The binder covers a largely hydrophobic patch of helices, loops and strand, edged with charged side chains, on an SCP2 sterol-binding domain-containing protein from Archaeoglobus.

Target sequence: MQVEYSRDELGFATILGKILEEKLRDGKKEEIARRINGSVTVECRDLKMSATITFKGDRVVVENGSGGKYLISADLQTLNGLTFGKIGLLGTVKLVIKGRLKIKGMTFAMKFRKLLG

Starting binder: SREEARRLVRKAIRSAYFAISVVENDPDLADYAKEEIRKYMRIIRKYVEEAGAEFEEEAREIEKKAEKVLA

Folding the sequences together gives this model.
């Protein structure tokens, strides 16, 4: 699946776009991504950076900035735990309750989590 | 300009922190992320003097972290 992102821009989108590009080489994850509709802003609170990921069916666009329909917002440590540390559903709920993770669009977030996992 | 140098240095430092976290957490992308760290550190070194003294401590701090992961 094609992932469109700037490779020379400072910010969050370049590396996040590369992460998604590598994840979506897996045909199973590509199928998940084709079924996702909408856009999500991933906001890193402590680094004061955000990027918006837009799923267009046949491709994914990653851009620096906000304005996505959905939101995943946390500190870098929490985002890393969700992406790489395999925090389960119960752990995710605990993070939301503690205020360390904010999610707008839980159904979307669960599909997006399967893409990263 | 000084304002542009400050914006570039700030963004490069933030981008470097993110890239470092990728090196620490993703073995498959570590080499890619290390190359991005090197690019961000060049930008920081190039512009920190123009950006001003308030960035010098922050630049030194990120440089130490970068050296650890690039070693």

This 71-residue minibinder contacts the patch mainly through its first two helices. Each design modifies the template, the best binder so far. All structures and outcomes here are computed predictions, not assay results.

## Positions 14, 18 and 26

What happens with R14Y, F18E and D26N? Predicted affinity decreases sharply. Binder R14 hydrogen-bonds to the backbone of target L47, binder F18 meets target F12, I15 and L76, and binder D26 touches target F84. The variant cannot be placed reliably; burying glutamate among hydrophobic residues is one plausible cause.

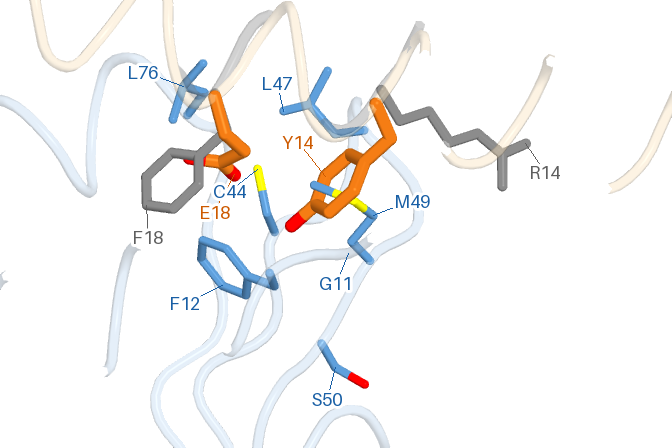
F18E and R14Y near target F12, L47 and L76, overlaid on the earlier pose, with old side chains gray, new ones orange and target residues blue. Each close-up shows one of several predicted models, with close polar atoms joined by dashes; the text counts only contacts that most of the models share.

## Positions 15, 29 and 32

How do S15A, L29F and Y32F fare? They are predicted to be neutral. Alanine gives up a hydrogen bond to target G11 but stays against it. Both phenylalanines keep their predecessors' partners, and binder F32 adds target T14.

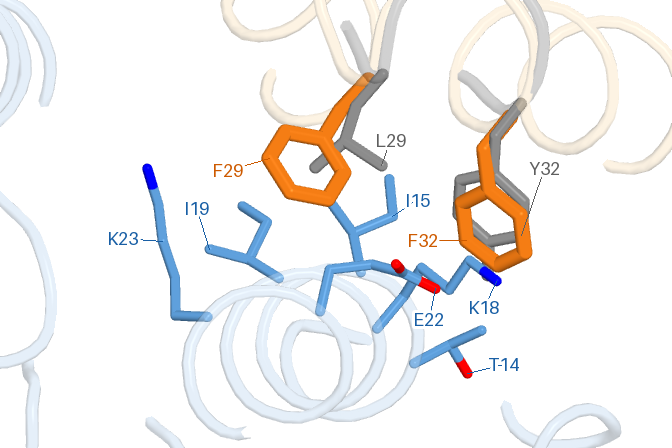
L29F and Y32F beside target T14, I15, K18, I19 and E22.

## Position 11

Does K11M matter? Predicted affinity is essentially unchanged. Methionine keeps lysine's contact with target L10 and also reaches target M49, to no evident benefit.

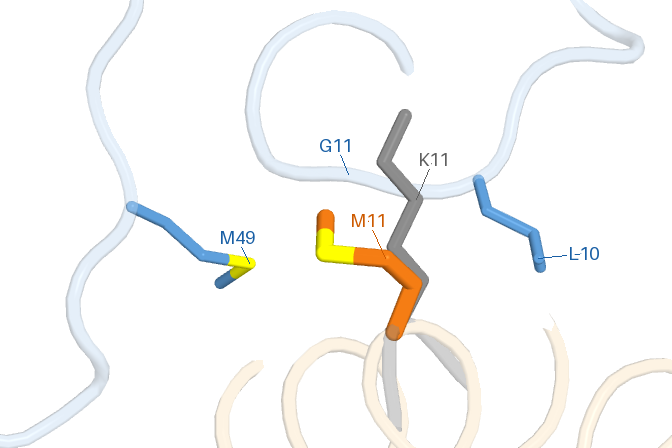
K11M with target L10 and M49.

## Position 15

What about S15L? It is predicted to be neutral. Leucine trades serine's hydrogen bond to target G11 for nonpolar contact with target L10, G11 and M49. Contacts with target I15 and K18 slip elsewhere, perhaps offsetting any gain.

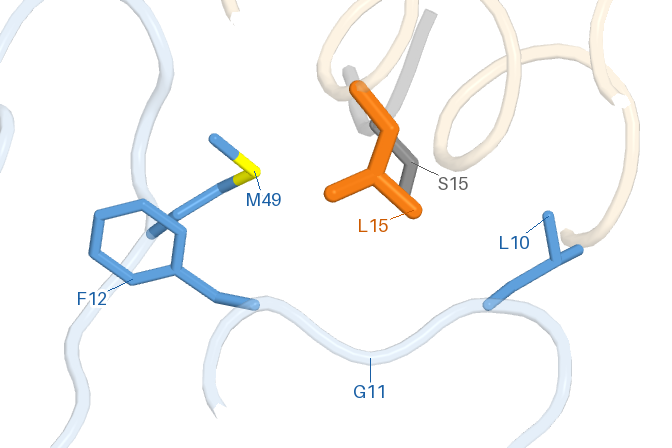
S15L with target L10, G11 and M49.

## Positions 18, 19 and 36

What follows from F18L, A19W and E36I? This is a much poorer predicted binder. Leucine keeps phenylalanine's partners and adds target L47 and M49, while isoleucine loses glutamate's contact with target I15. Tryptophan presses on target T14 and I15 where alanine hardly reached, so crowding is possible.

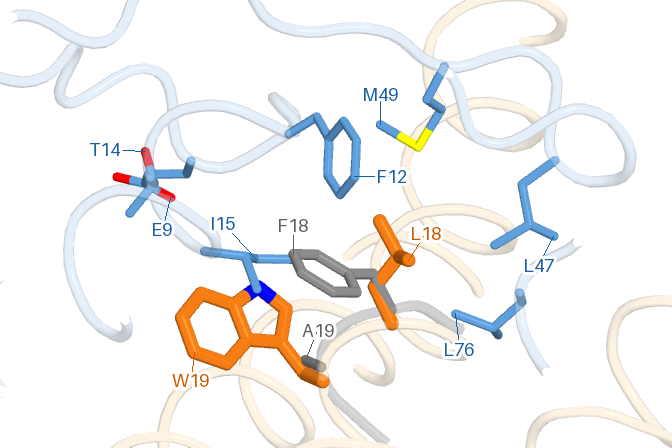
F18L and A19W near target F12, T14, I15 and L76.

## Positions 15, 18 and 21

How are S15F, F18W and S21L received? The design is far less likely to bind, by the model, and no dependable pose emerges. The original side chains sit against target G11, F12, I15 and L76, and enlarging all three may overfill that space.

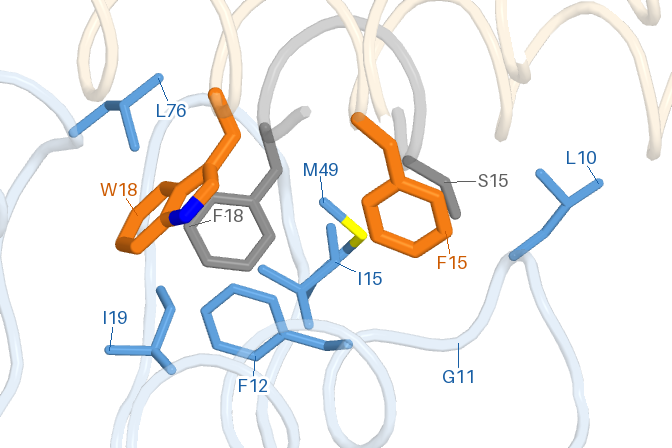
F18W and S15F near target G11, F12, I15 and L76.

## Position 21

What does S21H do alone? It is predicted to weaken binding greatly. Histidine keeps serine's contact with target L76 and adds target N80, but binder A12 and Y32 lose target L10 and I15, respectively. The ring may nudge the binder out of position.

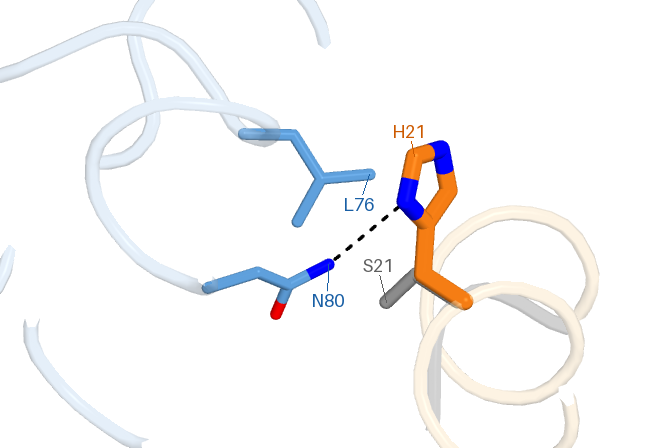
S21H with target L76 and N80.

## Positions 22, 36 and 43

Where do V22A, E36K and I43E lead? Predicted affinity holds steady. Binder position 22 remains marginal, and glutamate at 43 loses a faint contact with target L10. Lysine retains target I15, adds target T14 and hydrogen-bonds to the backbone of target R7, without net gain.

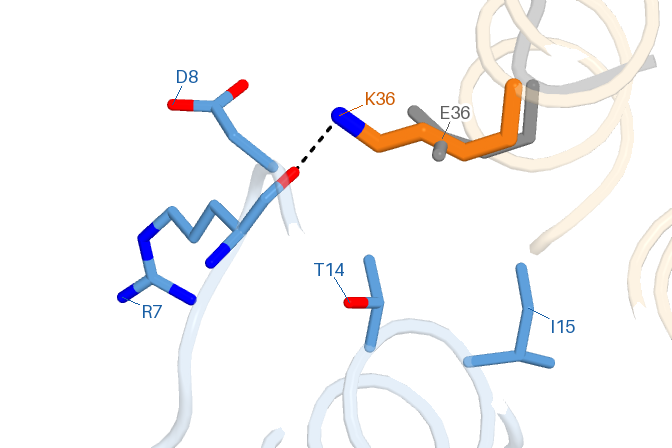
E36K with target R7, T14 and I15.

## Position 32

Does Y32W change anything? The replacement is predicted to be neutral. The larger ring keeps target I15 and K18 and adds T14, while binder S21 and E36 lose contacts, possibly cancelling the addition.

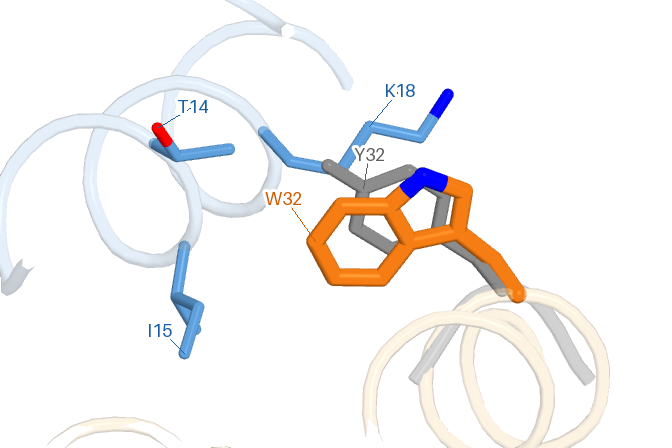
Y32W against target T14, I15 and K18.

## Positions 11, 26 and 32

What comes of K11Y, D26L and Y32L? They are predicted to be strongly deleterious. Tyrosine adds target G11 to L10, and binder position 26 still touches target F84. Leucine at 32 keeps target K18 but loses I15. New salt bridges to target K18 evidently do not compensate, though no single replacement can be blamed.

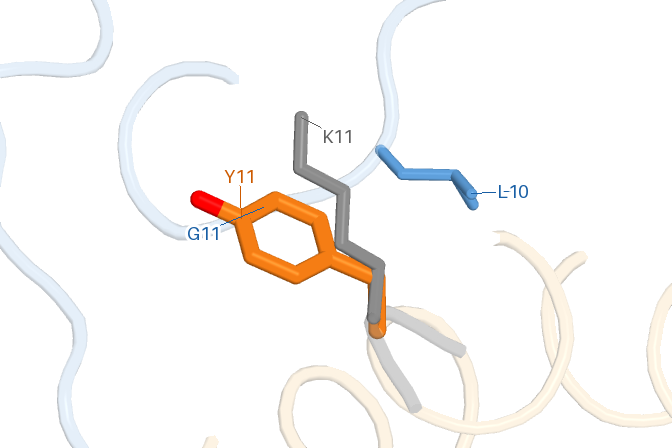
K11Y beside target L10 and G11.

## Position 19

What is the effect of A19L? Predicted affinity decreases steeply. Leucine rests on target I15, which alanine only grazes, but binder S15 loses its hydrogen bond to target G11, and binder A12 and L29 lose contacts. Together with A19W, this suggests that bulk here wedges the surfaces apart.

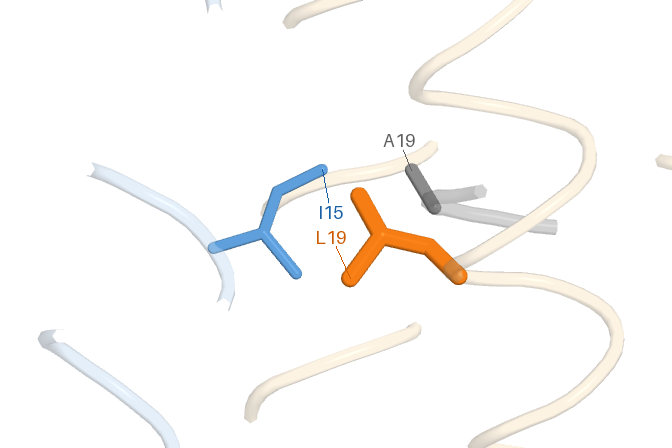
A19L against target I15.

## Positions 25, 32 and 36

What do N25S, Y32W and E36Q bring? They are predicted to strengthen binding, and all three enter the template. Serine keeps asparagine's contact with target F84 and adds hydrogen bonds to target N80 and K86, while the backbone of binder S21 also bonds to target N80. Tryptophan again adds target T14, and glutamine leaves target I15. Since Y32W alone is neutral in the model, the new hydrogen bonds are an attractive but unproven explanation.

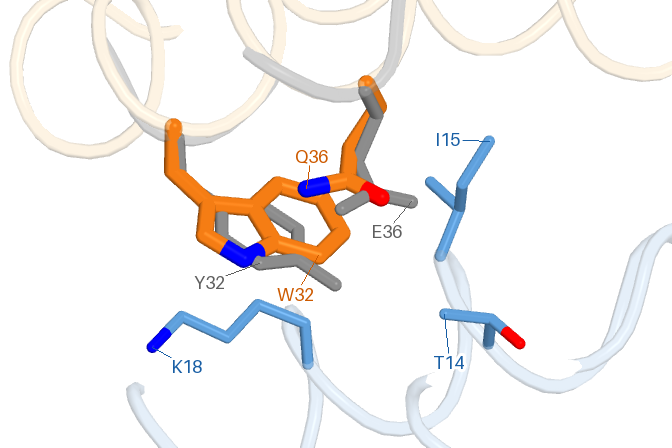
Y32W and E36Q near target T14, I15 and K18.

## Position 18

And F18V? Predicted affinity increases, so valine is carried forward. It keeps phenylalanine's contacts with target F12 and I15 but loses L76. The contacts alone do not explain the gain; a compact hydrophobic side chain may let the helix sit more comfortably.

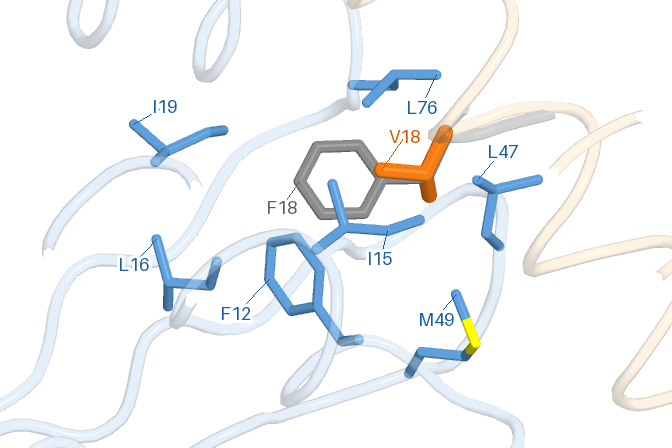
F18V near target F12, I15 and L76.

## Positions 15, 28 and 57

How do S15L, D28S and E57K perform? The design is a better predicted binder and becomes the template. Leucine again swaps the hydrogen bond for contact with target L10, G11 and M49, and binder R14 now leans on target L47. Neither binder position 28 nor 57 engages the target, before or after. Leucine may fit better beside the smaller V18, or the reduced negative charge may help; this design cannot separate them.

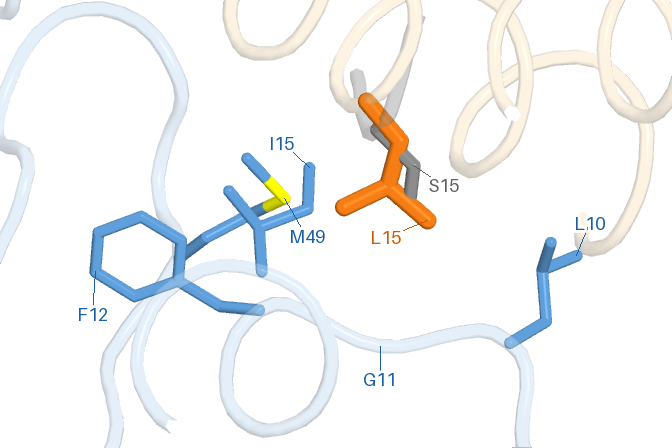
S15L with target L10, G11 and M49.

## Positions 22, 25 and 32

What results from V22Y, S25Q and W32Y? They are predicted to weaken binding substantially. Tyrosine at 22 extends from target F84 to I15, I19 and N80. Glutamine keeps the hydrogen bond to target K86 but loses the one to N80, and tyrosine at 32 bonds to target T14 but leaves I15. Binder L29 loses target K18 and I19, suggesting that added bulk displaces the second helix.

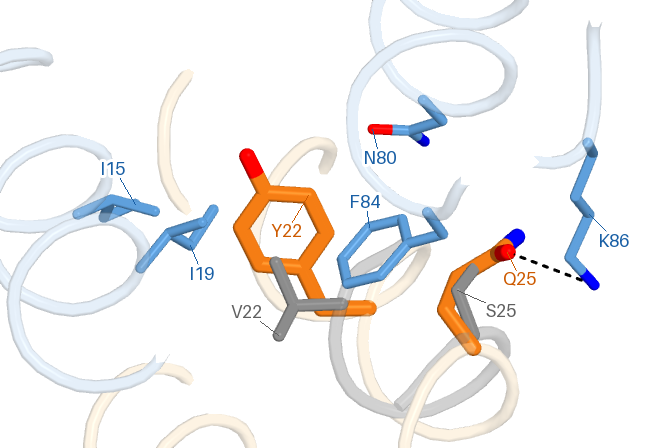
V22Y and S25Q near target I15, I19, N80, F84 and K86.

## Positions 8, 11 and 43

What happens with L8A, K11N and I43F? Predicted affinity decreases. All three positions face target L10: binder position 8 stays marginal, phenylalanine keeps isoleucine's contact, and asparagine scarcely reaches where lysine did. Thinner cover over that leucine may contribute.

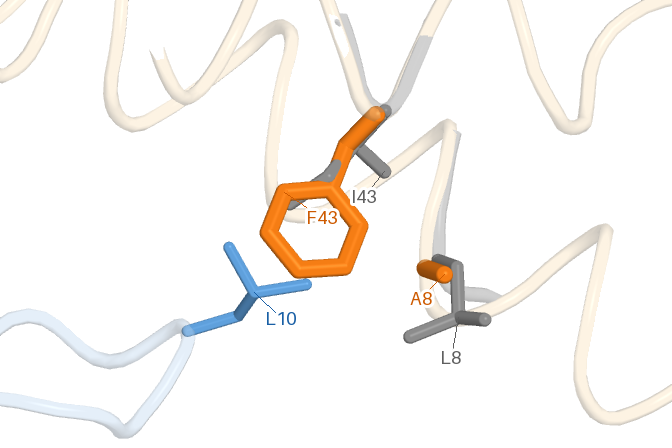
I43F and L8A around target L10.

## What this target wants

The best design carries S15L, F18V, N25S, D28S, Y32W, E36Q and E57K. It is a far better predicted binder than the start, with a confidently modelled interface.

Final binder: SREEARRLVRKAIRLAYVAISVVESDPSLADWAKEQIRKYMRIIRKYVEEAGAEFEKEAREIEKKAEKVLA

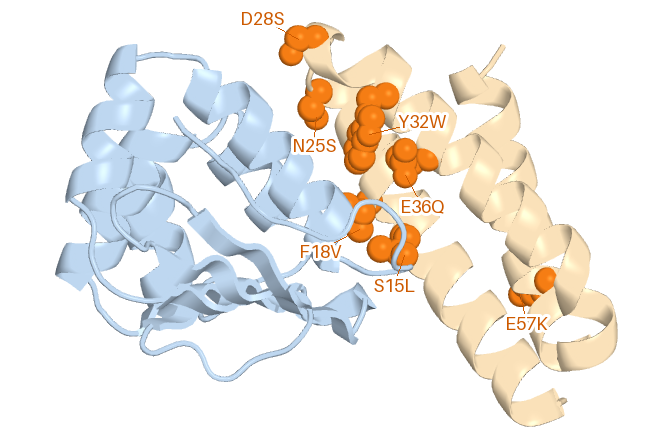
The final complex, with the target pale blue, the binder pale orange and side chains that differ from the start as orange spheres.

The predictions favor a close-fitting hydrophobic first helix. Binder V18 meets target F12, I15 and, in the final model, L76, while binder L15 covers target L10, G11 and M49. Small polar residues suit binder positions 21 and 25, where S21 bonds through its backbone to target N80 and S25 bonds to target N80 and K86.

Around them, binder R14 holds the backbone of target L47, binder V22 and D26 touch target F84, and binder K11, Y40 and I43 surround target L10. Position 11 tolerates another long side chain, methionine. On the second helix, binder L29 covers target K18, I19 and E22, and an aromatic ring at 32 suits target I15 and K18.

The clearest things to avoid are larger side chains at binder positions 19 and 21. Charge or extra bulk at 18 and a large ring at 15 or 22 are also suspect, though tested only in combination. More contacts do not reliably mean stronger predicted binding.